The surface this nanobody covers on an alphaproteobacterial acyl-CoA thioesterase combines exposed strands, a hydrophobic patch running into a loop, and a helix bearing acidic side chains. All structures and binding outcomes described here are computed rather than measured.

Target sequence: MVKNWIEVYRSIVLPSHCDHLGHMNVRYYAQHFDDGGFQMWDLIGIKQKDLKKGNMGTVVANISIDFINEIKAGQLILIKGGWTNIGKKSATHEQRLFETDSNTLCAKQTTVEVYFDMKKRKPAVFPEDIKNKVKSNLLPSTLL

Starting nanobody: EVQLVESGGGLVQAGGSLRLSCVASGITISNNQVAWYRQPPGNERDWVATIYGKVTAYADSVKGRFTVSRDNAKNTLYLQMNSLEPEDTATYYCWDQDARIWGQGTLVTVSS

Numbering is sequential along each chain and follows no antibody scheme. Initially, the binder's CDR2 covers target Ile12, Leu14, His17 and Leu76, while CDR3 reaches target Tyr9 and the helix around Asp35. Each variant carries substitutions in the working design, the best binder so far.

## Variant 1

In CDR2, Val55 to Ile enlarges a residue resting on target Ile12. In CDR3, Gln97 to Glu replaces an amide hydrogen-bonded to target Tyr9 and the Arg10 backbone. In this binder, the pair reduces predicted binding. No reliable pose emerges, but glutamate cannot donate hydrogen bonds and may be repelled by target Asp35.

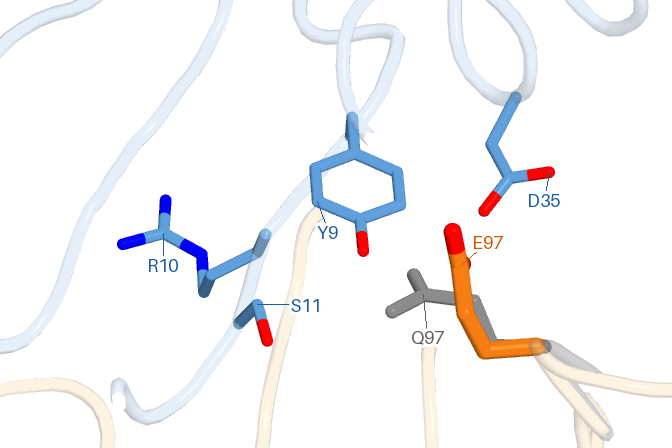
Gln97 (gray) to Glu (orange), overlaid on the earlier pose, with target Tyr9, Arg10 and Asp35 (blue). Dashes in these pictures mark polar contacts in a single prediction; the description keeps to bonds found in a majority of the models.

## Variant 2

Val55 to Leu and Ala57 to Gly alter two contacts with target Ile12; the alanine also meets target Leu76. As far as binding the target goes, the pair is predicted to be beneficial, and both are kept. Leu55 spans target Ile12 and Leu14, whereas Gly57 makes little contact, and binder Arg100 loses its salt bridge to target Asp34. Leucine's longer hydrophobic reach may outweigh these losses.

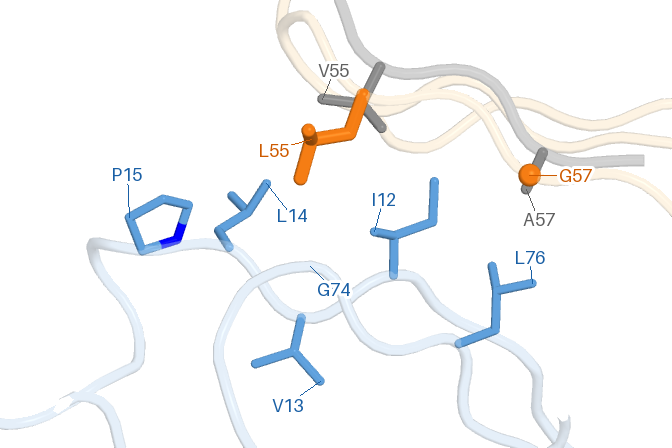
Val55 to Leu and Ala57 to Gly, with target Ile12, Leu14 and Leu76.

## Variant 3

Ser30 to Lys changes a CDR1 residue without steady contacts, and Gln97 to Glu changes one now lying against target Tyr9. In silico, affinity declines sharply relative to the working design. The pose is uncertain, though an acid near target Asp35 is again a plausible cause.

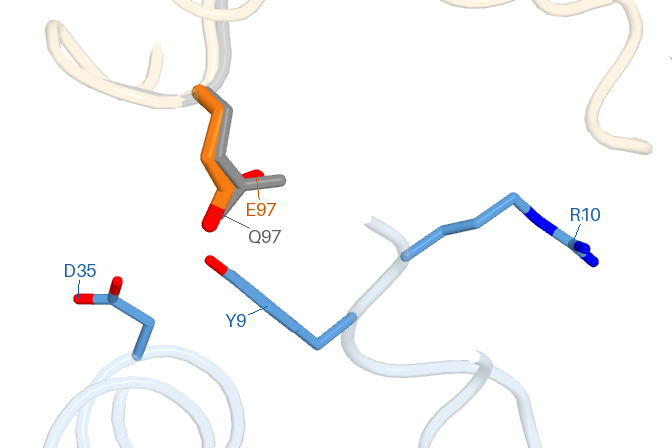
Gln97 to Glu, overlaid on the earlier pose, with target Tyr9, Arg10 and Asp35.

## Variant 4

Gly57 to Ala restores a methyl where glycine grazes target Ile12 and Leu76, while Gln97 to His replaces the amide against target Tyr9. These substitutions reduce modelled binding and leave the pose unresolved. Since the starting design accommodates Ala57, the rigid histidine ring is the likelier cause.

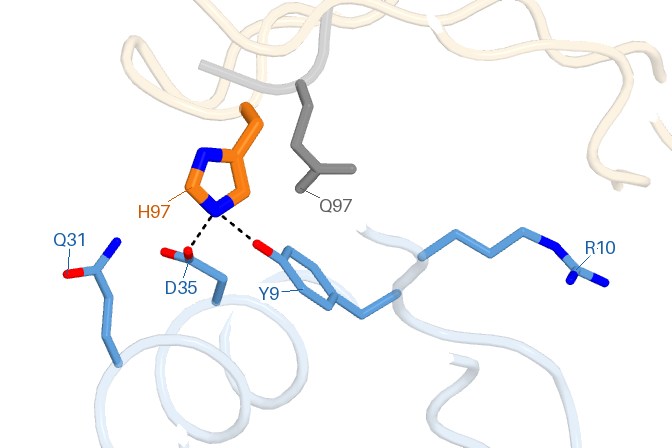
Gln97 to His, with target Tyr9, Gln31 and Asp35.

## Variant 5

In CDR3, Trp95 to Thr shrinks a residue brushing target Gln39. Arg100 to Tyr replaces one that pairs with target Asp35 and leans on Phe38. For predicted binding, the combination is strongly detrimental. Its contacts cannot be assigned, but neutral tyrosine would forfeit the salt bridge.

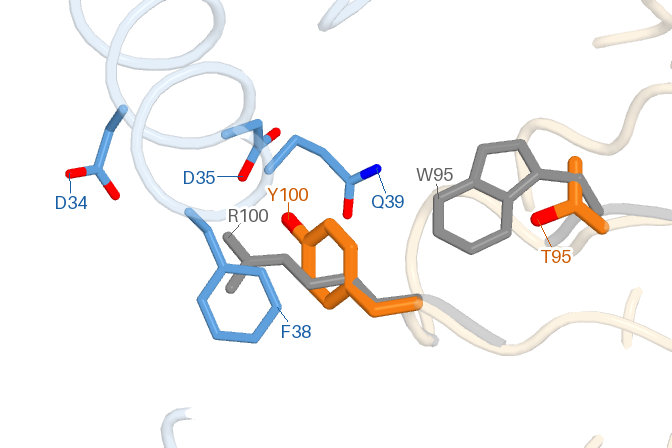
Trp95 to Thr and Arg100 to Tyr, overlaid on the earlier pose, with target Asp35, Phe38 and Gln39.

## Variant 6

Gln33 to Ile replaces a CDR1 residue hydrogen-bonded to target Ser11 and the Ile12 backbone, and Arg100 to Met replaces the partner of target Asp35 and Phe38. Computed affinity falls far below that of the working design, with no dependable pose. Both substitutions remove polar partners for the target, so either could be responsible.

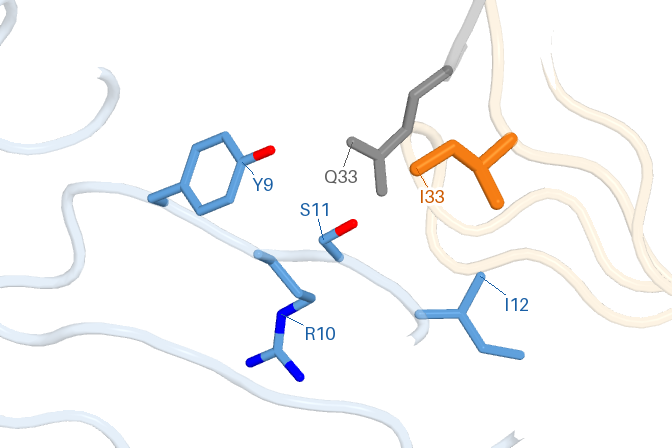
Gln33 to Ile, with target Tyr9, Ser11 and Ile12.

## Variant 7

Thr56 to Ser trims a CDR2 residue skimming target Ile12, and Gln97 to Asn shortens the amide against target Tyr9. In this binder, the pair greatly boosts predicted binding and is carried forward.

Asn97 hydrogen-bonds to target Asp35, while Ser56 remains peripheral. Binder Arg100 regains its salt bridge to target Asp34, and binder Trp95 meets target Phe38. Binder Gln33 trades its hydrogen bond to the target Ile12 backbone for one to Tyr9, and binder Tyr37 loses its bond to target Glu7. The shorter amide probably seats CDR3 better on the acidic helix, although neither substitution is tested alone.

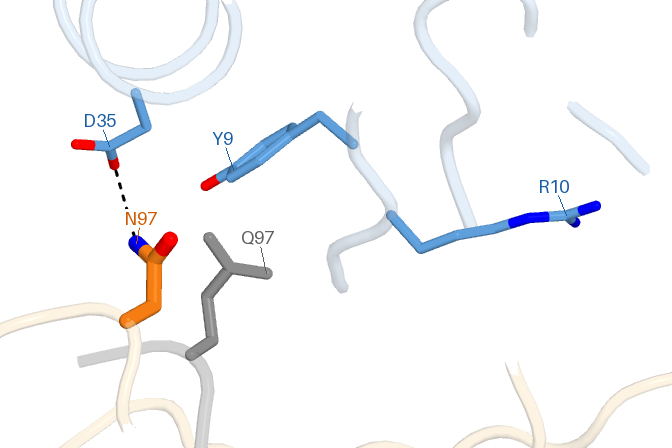
Gln97 to Asn, with target Tyr9, Arg10 and Asp35.

## Variant 8

Tyr52 to Val removes a CDR2 ring lying on target Leu14 and His17, and Ser56 to Asp adds charge at a glancing contact with target Ile12. As far as modelled binding goes, the pair is strongly detrimental. Val52 contacts target Ile12 and Leu14 but misses His17, and binder Trp95 loses its packing against target Phe38. Lost aromatic coverage, or an acid beside the hydrophobic patch, may outweigh contacts gained elsewhere.

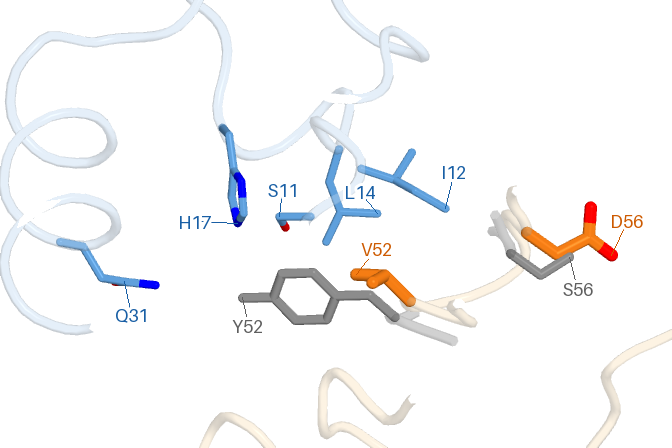
Tyr52 to Val and Ser56 to Asp, with target Ile12, Leu14 and His17.

## Variant 9

Gly53 to Met and Ser56 to Ile enlarge CDR2 residues that only graze target Leu14 and Ile12, respectively. In silico, affinity improves over the working design, and both substitutions are retained. Met53 settles against target Leu14, which binder Leu55 also contacts again, while Ile56 stays marginal. Fuller burial of that target leucine is a likely explanation.

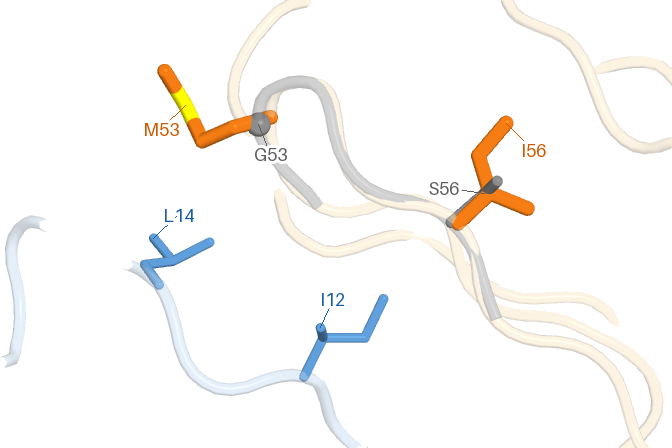
Gly53 to Met and Ser56 to Ile, with target Ile12 and Leu14.

## Variant 10

Ile56 to Ser reverts the residue skimming target Ile12, and Trp95 to Gln removes a ring lightly touching target Phe38 and Gln39. Together they greatly reduce predicted binding and give no trustworthy pose. Ser56 is tolerated in variant 7, which casts suspicion on losing tryptophan. Its slight contacts do not explain the drop; it may support the shape of CDR3.

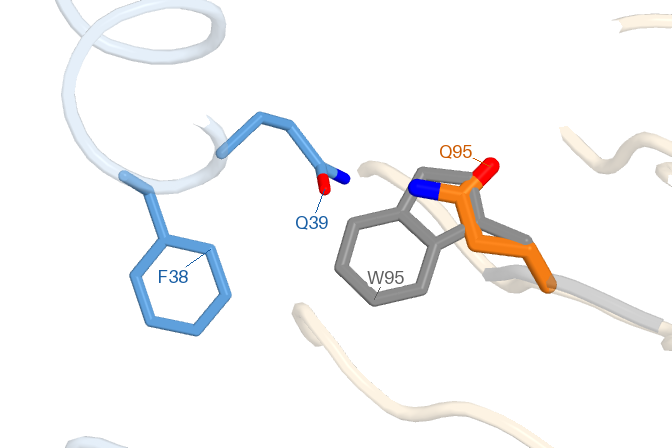
Trp95 to Gln, overlaid on the earlier pose, with target Phe38 and Gln39.

## Variant 11

Tyr52 to Ser shrinks the residue on target Leu14 and His17, and Leu55 to Val shortens the one spanning target Ile12 and Leu14. For computed binding, this is highly detrimental. The binder's placement is uncertain, but smaller side chains would probably leave the hydrophobic patch more exposed.

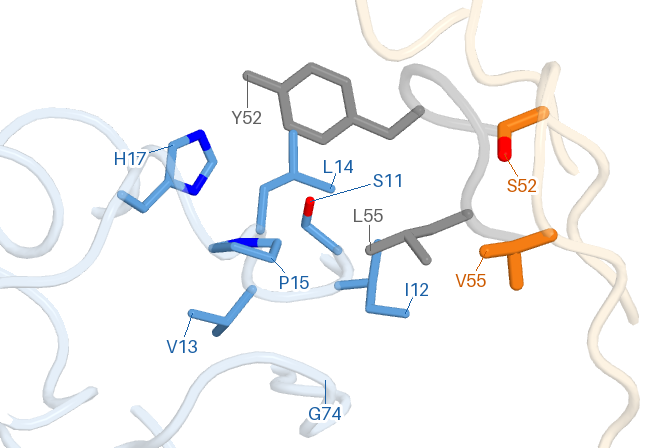
Tyr52 to Ser and Leu55 to Val, with target Ile12, Leu14 and His17.

## Variant 12

Tyr52 to Asn and Leu55 to Lys put polar groups where the binder covers target Ile12, Leu14 and His17. Predicted affinity declines steeply relative to the working design. Asn52 contacts target Ile12 and Leu14 and hydrogen-bonds to the Ile12 backbone, but misses His17. Lys55 keeps only target Ile12. Binder Gln33 and Asn97 also gain hydrogen bonds, which apparently cannot make up for the lost nonpolar packing.

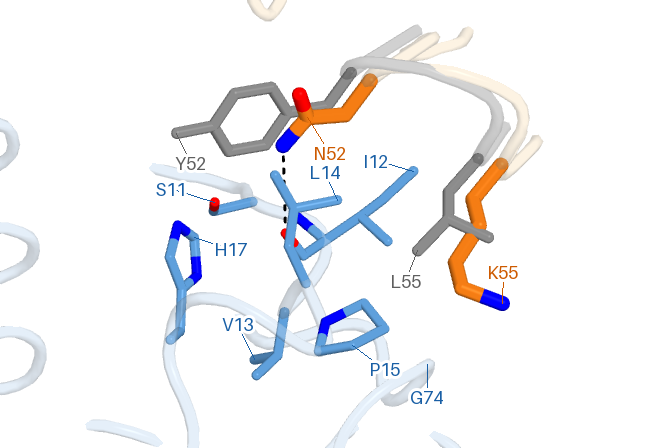
Tyr52 to Asn and Leu55 to Lys, with target Ile12, Leu14 and His17.

## Variant 13

Leu55 to Ile reshapes the contact with target Ile12 and Leu14, and Gly57 to Thr adds bulk where glycine skims target Ile12 and Leu76. In this binder, the pair sharply reduces expected binding. No clear pose results; side chains that branch close to the backbone may crowd CDR2 against the target strands.

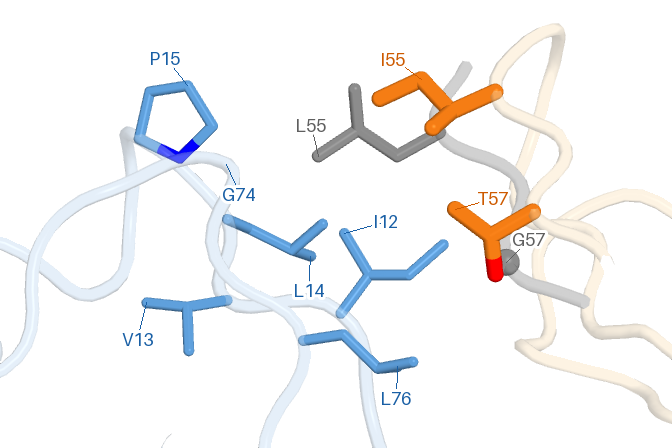
Leu55 to Ile and Gly57 to Thr, with target Ile12, Leu14 and Leu76.

## Variant 14

Asn97 to Ile replaces a hydrogen-bond donor to target Asp35. Arg100 to Lys replaces the residue bridging target Asp34 and Asp35 and resting on Phe38. As far as predicted binding goes, the pair is strongly detrimental, and the pose is unresolved. Both may weaken the hold on the aspartates, since the isoleucine side chain cannot hydrogen-bond and lysine lacks arginine's broad guanidinium group.

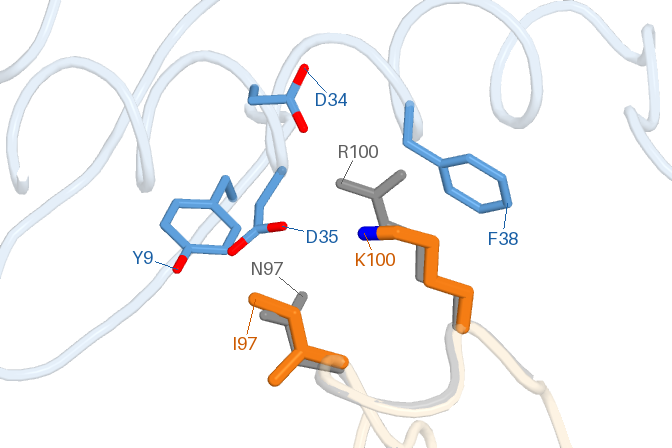
Asn97 to Ile and Arg100 to Lys, overlaid on the earlier pose, with target Asp34, Asp35 and Phe38.

## Variant 15

Tyr52 to Phe removes the hydroxyl from the ring on target Leu14 and His17, while Arg100 to Lys changes the partner of target Asp34, Asp35 and Phe38. In silico, affinity drops far below that of the working design, without a reliable pose. Preserving a ring and a positive charge appears insufficient, though the two effects cannot be separated.

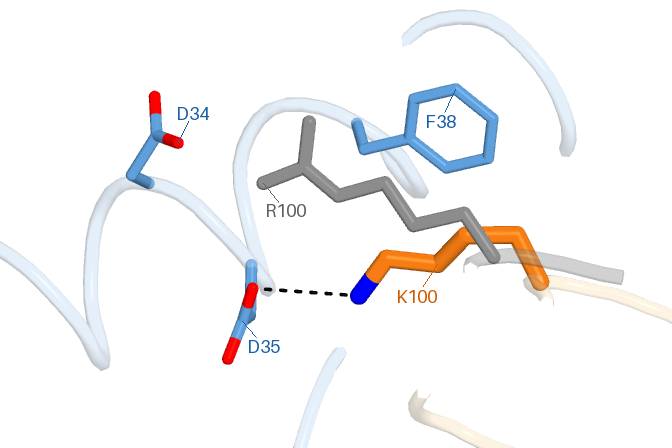
Arg100 to Lys, with target Asp34, Asp35 and Phe38.

## Variant 16

Tyr52 to Phe, again at target Leu14 and His17, accompanies Gly57 to Ser, at the faint contact with target Ile12 and Leu76. These substitutions greatly reduce modelled binding. New contacts cannot be assigned; the tyrosine hydroxyl, glycine's small size and flexibility, or both may matter.

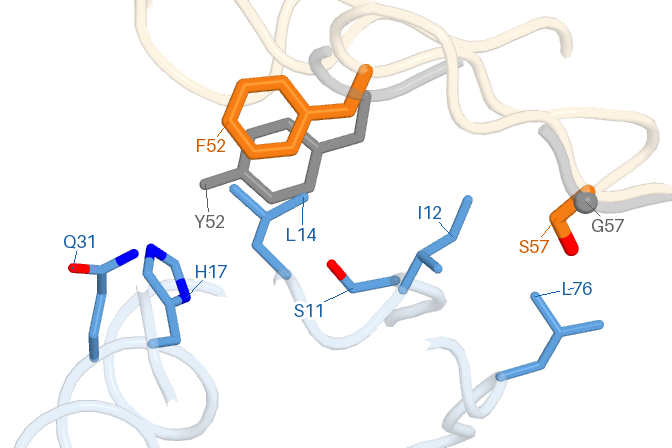
Tyr52 to Phe and Gly57 to Ser, overlaid on the earlier pose, with target Ile12, Leu14, His17 and Leu76.

## The resulting design

Variant 9 is the best overall, with far stronger predicted binding than the start. It carries Gly53 to Met, Val55 to Leu, Thr56 to Ile, Ala57 to Gly and Gln97 to Asn, and its interface is modelled with confidence.

Final nanobody: EVQLVESGGGLVQAGGSLRLSCVASGITISNNQVAWYRQPPGNERDWVATIYMKLIGYADSVKGRFTVSRDNAKNTLYLQMNSLEPEDTATYYCWDNDARIWGQGTLVTVSS

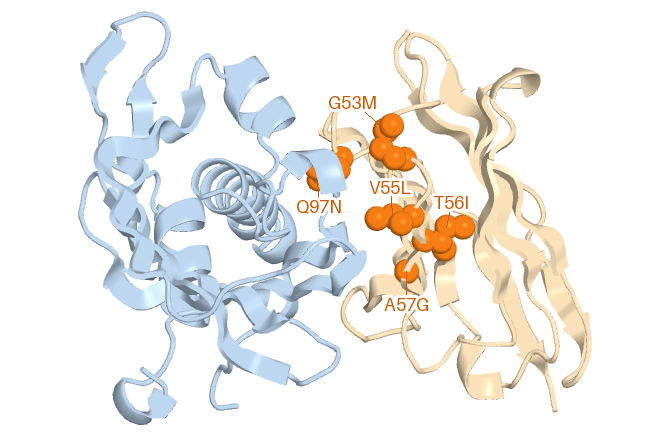
The final complex, with the target pale blue, the binder pale orange and side chains differing from the start as orange spheres.

Over target Ile12, Leu14 and His17, the predictions favor broad aromatic and aliphatic coverage from binder Tyr52, Met53 and Leu55, with a small Gly57 alongside. At the acidic helix, they favor a short neutral donor, binder Asn97, for target Asp35, and binder Arg100 to bridge Asp34 and Asp35 while resting on Phe38. Between these regions, binder Gln33 hydrogen-bonds to target Tyr9 and Ser11, and binder Trp47 lies against target Arg10. Binder Trp95 appears worth keeping despite its light contact.

The predictions disfavor replacing binder Tyr52 or Arg100, even conservatively; shortened, beta-branched or charged residues at 55; serine or threonine at 57; and glutamate, histidine or isoleucine at 97. Because every variant pairs two substitutions, these single-position preferences remain inferences.